# A minibinder for a helical site on a UPF0175 family protein

A lone tryptophan stands out among the leucines and isoleucines of this site on a UPF0175 family protein. It belongs to one of two helical patches, which are linked by a loop bearing a tyrosine and two asparagines.

Target sequence: MSYSLKFKYEACIYFIVFNIIFLIQELHMGKTLTTRLPDEMAEKIEEIAKIEKLDKSSIIRRLLDKGIVRWKEEFALKLYQNGEISLGKAAEISSLSIWEFLDKLAEKKIPLNYNIENLKNDLETAKKL

Starting binder sequence: NSELEQYVLVMLLPIIQQAAGASEEERREAKAEFDYLYEKYKDIVNSPEVKEGFKLVEEFLNQ

Backbone model:
Amino acid sequence: MSYSLKFKYEACIYFIVFNIIFLIQELHMGKTLTTRLPDEMAEKIEEIAKIEKLDKSSIIRRLLDKGIVRWKEEFALKLYQNGEISLGKAAEISSLSIWEFLDKLAEKKIPLNYNIENLKNDLETAKKL
Amino acid sequence: NSELEQYVLVMLLPIIQQAAGASEEERREAKAEFDYLYEKYKDIVNSPEVKEGFKLVEEFLNQ
């Protein structure tokens, strides 16, 4: 292989690799959402960022993640209490184990009504996987 | 006791979920958990519903 052809081949490989790496990074980029925060909330976020020694974006992402987790738990409890979803589905939506979800039901004083028909339904759901 | 019957039936649910679409190791773990639950409660909760629940889940685990 001549030196000219070898350099051309290597340059092509590097070009391909860099484009693949760039594309992978773009595919994994998050999305931008924009909102205006009340002054008091923005000041609290800045204070937390100083305490944690993290940038504001990191604090916002952490707080939003915790909020989404809590929202999923409350949403699953509401649907379950209304009889709209099974116990198994409620645990899945909330990202809780069955035991953790049962603890949430107890905390909210929501009665558990689990009988053989519920078990049969959960079995049918599991068989489709 | 109706509450204990519900408790035992609910305990079968994580076993079902662990075995659903699962690797061989996860199915073995689910079977071990089933056997433990069955041995612990078979003589304590002897209602028709609980007996049927154990039977259905055992059949599911053996498929």
């Amino acid at each position: 292989m001549s030196y000219s052809l070898k350099f051309k081949y290597e340059a092509c490989i590097y070009f391909i690799v860099f484009n693949i790496i760039f594309l992978i990074q773009e595919l994994h980029m998050g999305k931008t959402l924009t909102t205006r925060l009340p002054d008091e909330m923005a000041e609290k976020i800045e204070e937390i960022a100083k305490i944690e020694k993290l940038d504001k974006s990191s604090i916002i992402r952490r707080l939003l993640d915790k909020g989404i987790v809590r929202w999923k738990e409350e949403f699953a409890l509401k649907l379950y209490q209304n009889g709209e979803i099974s116990l198994g589905k409620a645990a899945e939506i909330s990202s809780l184990s069955i035991w953790e979800f049962l603890d949430k039901l107890a905390e909210k004083k929501i009665p558990l009504n689990y009988n053989i028909e519920n078990l049969k339904n959960d079995l049918e759901t599991a068989k489709k996987l | 006791n109706s509450e204990l019957e519900q408790y035992v039936l609910v305990m079968l649910l994580p076993i079902i979920q662990q075995a659903a679409g699962a690797s061989e190791e996860e199915r073995r773990e689910a079977k071990a958990e089933f056997d433990y639950l069955y041995e612990k409660y078979k003589d304590i909760v002897n209602s028709p519903e609980v007996k049927e629940g154990f039977k259905l889940v055992e059949e599911f685990l053996n498929q």

The binder had 63 residues, so every higher number below belongs to the target. Its first helix ran past the target's L87, I98 and W99 and the loop from L112 to N115, while its third helix faced the stretch from I116 to K127.

Each variant was made by one swap in the running best, initially the starting binder. Every structure described, and every gain, loss or lack of change, was computed rather than measured.

## 1. L56→Y

The binder's L56, which lay in the third helix against target K120 and L123, became tyrosine. The swap was predicted to be harmless but no help, and it was not kept. The ring met the same two residues, and binder E49 added contact with N115 and a hydrogen bond to the I116 backbone. There was apparently room for a larger side chain, but no reward for it.

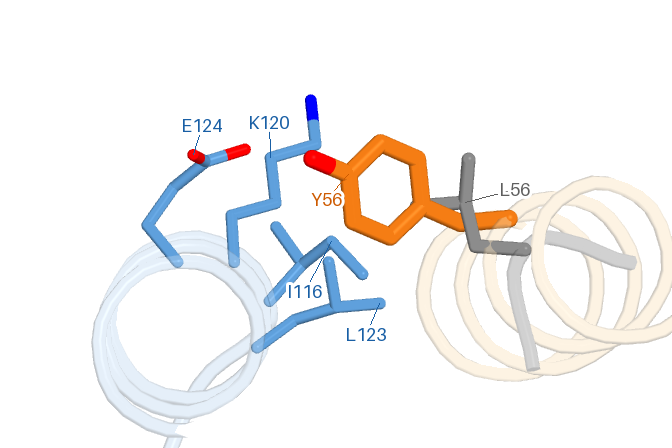
L56→Y, with the old side chain in gray, the new one in orange, and target I116, K120, L123 and E124 in blue. Dashes in these pictures mark polar contacts in a single prediction; the description keeps to bonds found in a majority of the models.

## 2. L56→I

The same leucine, beside K120 and L123, was exchanged for its isomer isoleucine. Predicted binding stayed about level, and leucine remained. I56 held on to L123 and traded K120 for L119. Taken with the tyrosine result, this suggested a position that accepts several hydrophobic shapes.

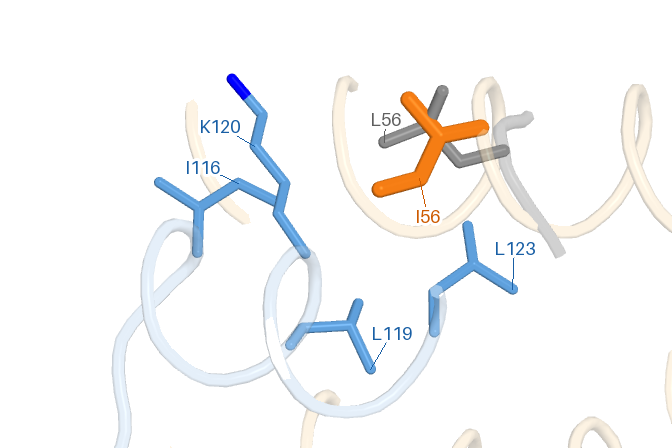
L56→I beside target I116, L119, K120 and L123.

## 3. L12→Y

In the binder's first helix, L12 rested on target L119 and was replaced by tyrosine. The complex was predicted to be about as stable as before, so the running best stood. Y12 found no lasting partner and binder L56 lost L123, while E49 gained a hydrogen bond to the I116 backbone. Either the lost contacts mattered little or the new bond offset them.

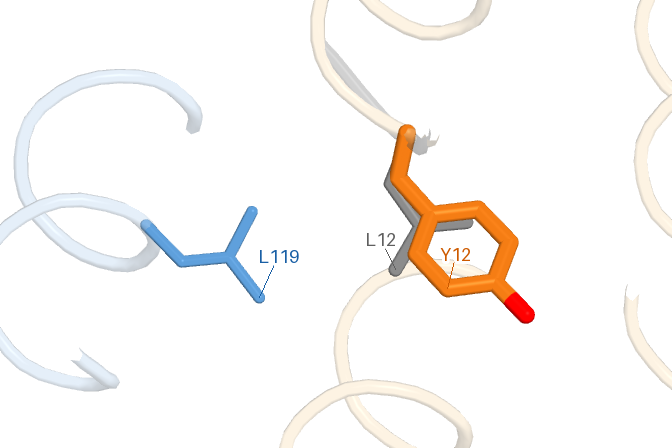
L12→Y shown with target L119.

## 4. P14→S

Serine replaced P14, a proline within the first helix that lay against target I98 and W99. This swap was predicted to improve binding, and the variant became the running best.

S14 only grazed W99, but binder Y7 and V10 now reached that tryptophan, and L13 reached Y114. In exchange, V10 lost L112 and L56 lost L123. Proline lacks the amide hydrogen used in helical hydrogen bonding, so its removal may have let the helix settle more comfortably. Serine's small size may also have helped its neighbors approach W99.

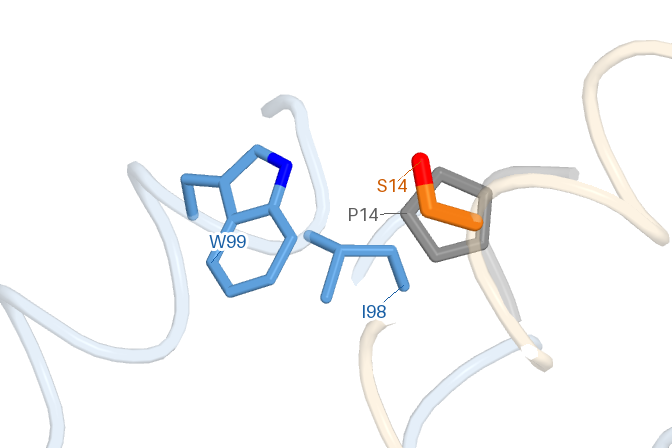
P14→S next to target I98 and W99.

## 5. G53→F

G53, in the third helix, made only glancing contact with target I116 and L119 and was changed to phenylalanine. Predicted binding was weaker, and glycine stayed.

The ring engaged I116, L119, K120 and L123, and binder Q6 and L9 picked up packing contacts too. However, E49 and E52 both lost I116, and Q6 lost a hydrogen bond to the N113 backbone. The added bulk probably acted as a wedge, making its own contacts at the expense of the existing fit.

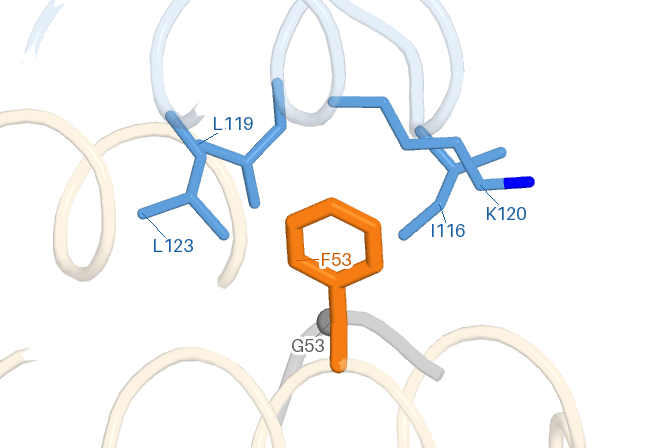
G53→F among target I116, L119, K120 and L123.

## 6. E52→M

The binder's E52 leaned on target I116 and formed a salt bridge with K120. Methionine in its place was predicted to have little effect and was not adopted. M52 retained I116 but could not pair with the lysine's charge. Salt bridges often barely repay the cost of shedding water, which may be why this one was dispensable.

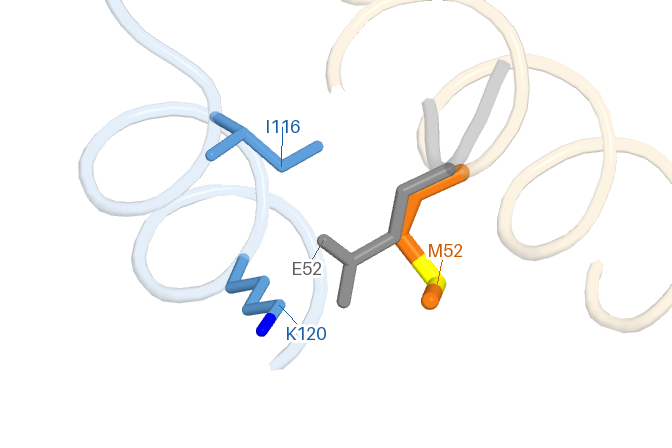
E52→M near target I116 and K120.

## 7. V10→W

Tryptophan was substituted for V10, which sat on the first helix among target L87, W99 and Y114. The swap was predicted to destabilize the complex severely and was discarded. No reliable binding arrangement emerged, so the new contacts could not be described. Most likely, a hollow suited to valine could not hold the much larger indole.

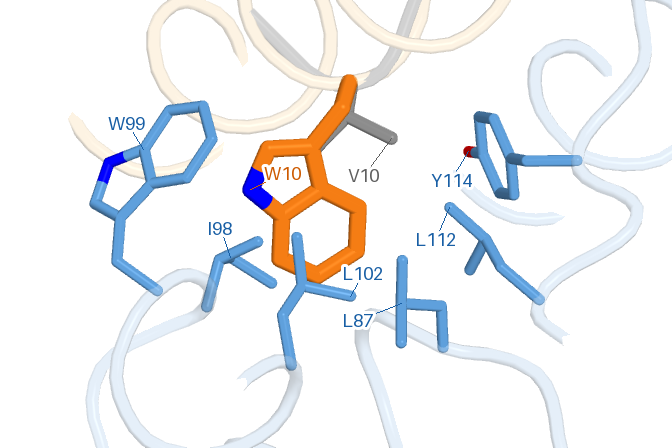
V10→W laid onto the earlier design's pose, with target L87, I98, W99, L102, L112 and Y114.

## 8. Q6→R

Early in the first helix, Q6 touched target N113 and hydrogen-bonded to the backbone of N113 and Y114. Changing it to arginine left predicted binding much the same, and the running best was unchanged. R6 bonded instead to the L112 backbone and lay along L112 and Y114, while binder F60 gained A126. One way of holding the loop seemed to have replaced another of similar worth.

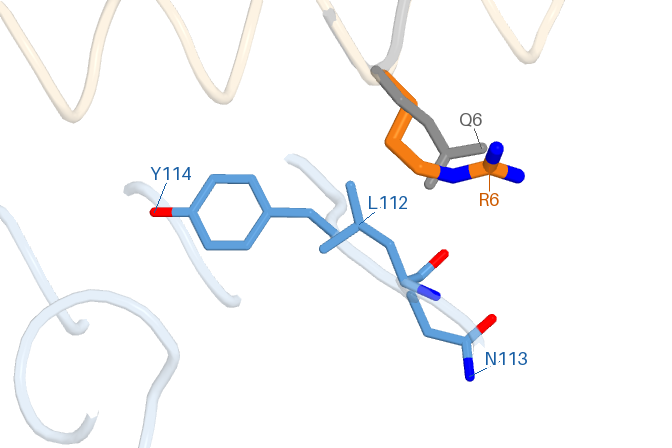
Q6→R alongside target L112, N113 and Y114.

## 9. Q17→V

Farther along that helix, Q17 contacted target I98 and hydrogen-bonded to the backbone of G88. Valine here was predicted to be neither helpful nor harmful and was passed over. It preserved the I98 contact but had no polar side chain for G88, implying that this bond contributed little on balance.

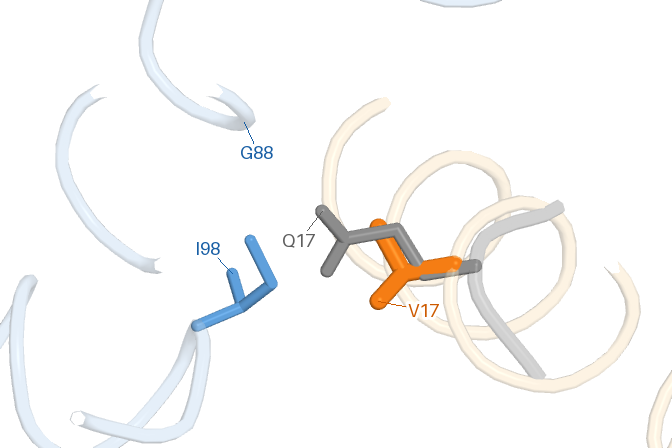
Q17→V with target G88 and I98.

## 10. A20→G

A20, in the loop after the binder's first helix, touched target A126 and was trimmed to glycine. No appreciable change in binding was predicted, and alanine was retained. G20 had no persistent contact, although binder F60 now met A126. The methyl group appeared to be a minor part of the interface's edge.

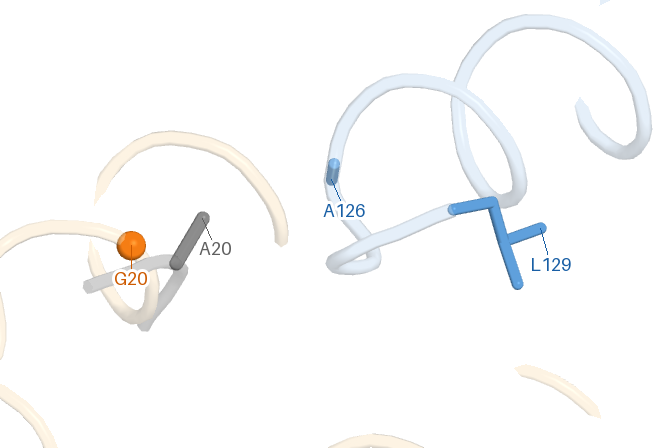
A20→G near target A126 and L129.

## 11. F60→W

Near the end of the third helix, F60 lay against target L123 and K127 and was enlarged to tryptophan. The variant was predicted to bind about as well as the running best and did not replace it. W60 kept both partners and added A126, while binder Q17 lost its bond to G88. This end of the site seemed open enough for a larger ring.

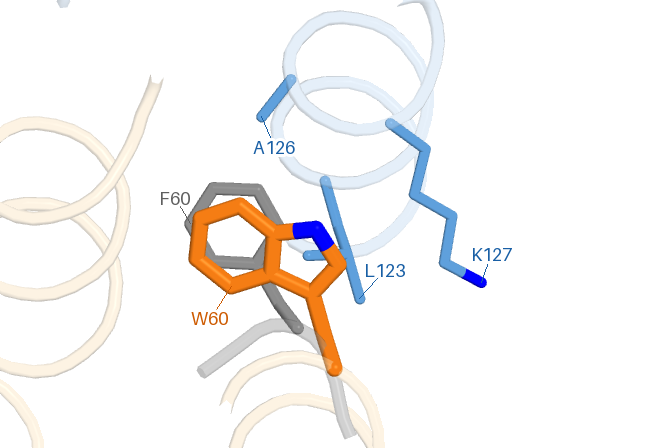
F60→W beside target L123, A126 and K127.

## 12. F60→I

Isoleucine next took the place of F60 against L123 and K127. The predicted effect was neutral, so phenylalanine stayed. I60 reached both residues and binder V57 joined it on L123, whereas L13 lost L87 and Y114, and I16 lost L119. Hydrophobic surface, aromatic or otherwise, appeared sufficient at position 60.

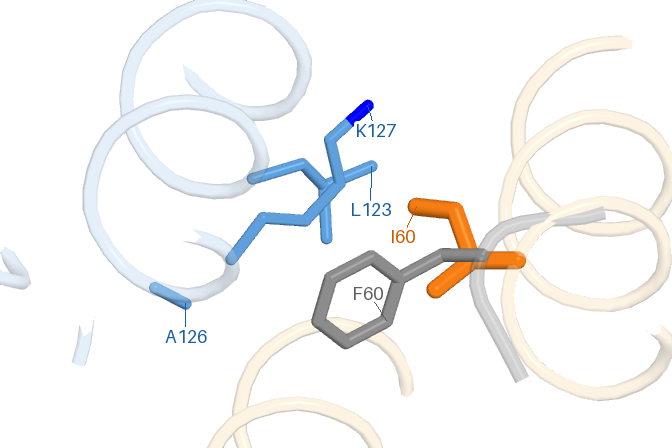
F60→I shown with target L123, A126 and K127.

## 13. V10→F

The binder's V10, nestled among target L87, W99 and Y114, became phenylalanine. This was predicted to impair binding greatly, and valine was kept.

F10 touched L87, I98, W99 and L102 but no longer Y114. Binder L9 gained I116, yet Y7 came away from W99 and Q17 lost its bond to G88. Both aromatic replacements had now fared badly despite the nonpolar surroundings, which pointed to a limit on size. A ring probably could not enter without displacing the helix.

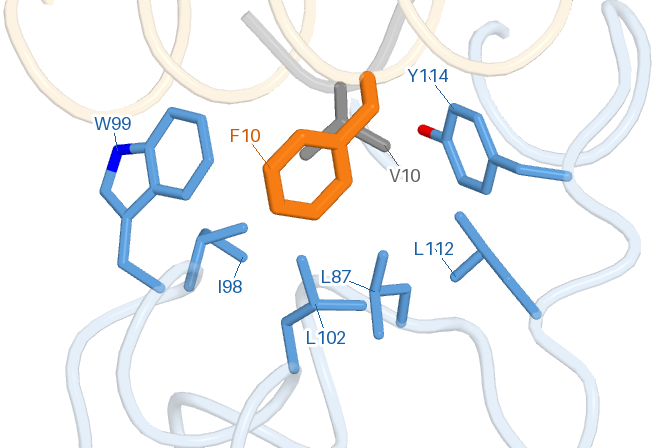
V10→F among target L87, I98, W99, L102, L112 and Y114.

## 14. E52→I

E52, with its contact to target I116 and its salt bridge to K120, was swapped for isoleucine. Predicted stability hardly moved, and the swap was not carried forward. I52 stayed on I116, which binder L9 also reached. As with methionine, nonpolar contact seemed an adequate substitute for the charge pair.

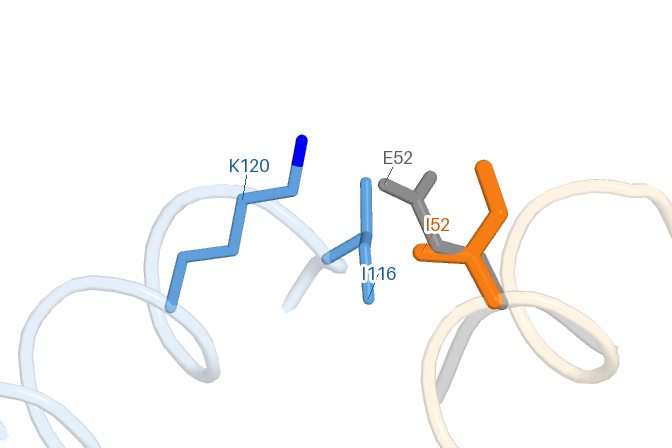
E52→I next to target I116 and K120.

## 15. S14→L

Leucine replaced the binder's S14, which had only brushed target W99. The swap was predicted to be harmful, and serine remained in the running best.

L14 pressed against I98 and W99, as proline had, while V10 lost W99 and Q17 lost both G88 and I98. Leucine forms helices readily, so helix formation alone seemed unable to explain serine's advantage. More plausibly, both larger side chains held the neighboring binder residues away from this patch.

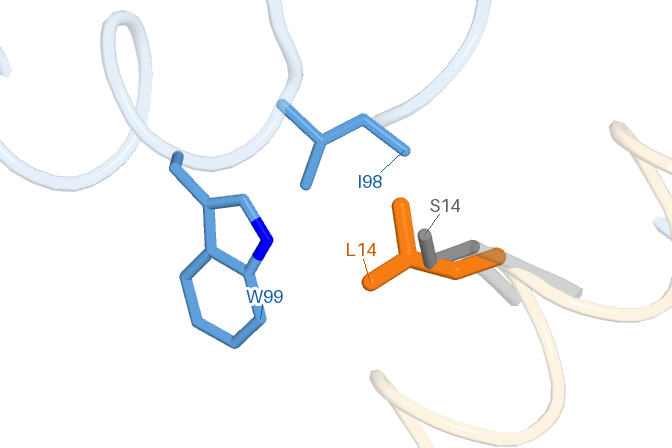
S14→L beside target I98 and W99.

## 16. N1→L

The binder's first residue, N1, had no stable contact with the target and was changed to leucine. Binding was predicted to be essentially unaffected, and asparagine stayed. L1 did reach target N115, but a contact between a probably mobile chain end and a polar residue would be expected to add little.

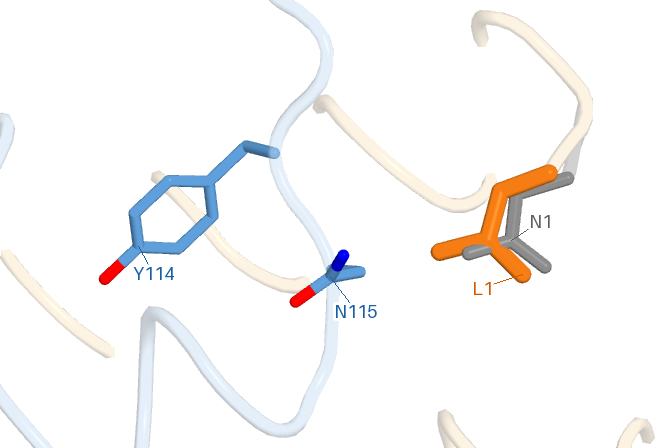
N1→L near target Y114 and N115.

## 17. Q6→M

Methionine replaced Q6, the glutamine that touched target N113 and bonded to the backbone of N113 and Y114. The swap was predicted to stabilize the complex and was carried forward.

M6 gave up those hydrogen bonds and lay along L112, N113 and Y114. Binder Y7 shifted from W99 to L112, and F60 gained A126. Arginine had also reached L112 and Y114 without benefit, so the advantage may have come from covering them with a flexible, nonpolar chain that sheds water cheaply.

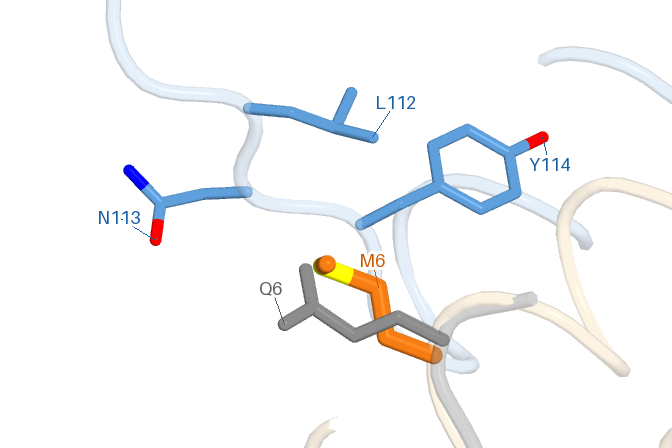
Q6→M alongside target L112, N113 and Y114.

## The final design and what the target favors

The best design overall combined P14→S and Q6→M, and its predicted binding was much stronger than that of the starting binder.

Final binder sequence: NSELEMYVLVMLLSIIQQAAGASEEERREAKAEFDYLYEKYKDIVNSPEVKEGFKLVEEFLNQ

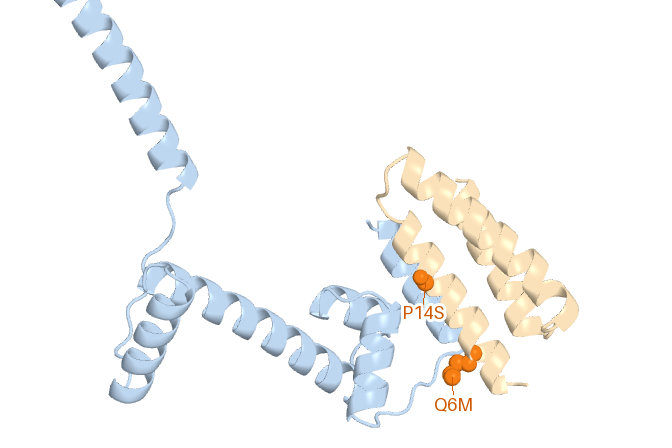
The whole final complex, with the target in pale blue, the binder in pale orange, and the side chains changed by P14→S and Q6→M as orange spheres.

In this confidently modelled complex, the binder's first helix carried most of the interface. M6, Y7 and L9 covered the target's loop, while V10, M11 and L13 engaged the patch formed by L87, I98, W99 and Y114. S14 now hydrogen-bonded to W99. L12, I16 and the third helix lined the target helix that begins at I116.

The predictions favored a flexible, nonpolar side chain at binder position 6, a compact one such as valine at 10, and a small one such as serine at 14. They were tolerant at 52, 56 and 60, where different hydrophobic residues served about equally, and indifferent to the swaps tried at 1, 12, 17 and 20. They disfavored proline or leucine at 14, phenylalanine in place of G53 and, above all, large aromatic rings at 10. Where the binder's helices approached the target closely, the predictions favored leaving room for neighboring residues to fit over adding contacts with a bulkier side chain.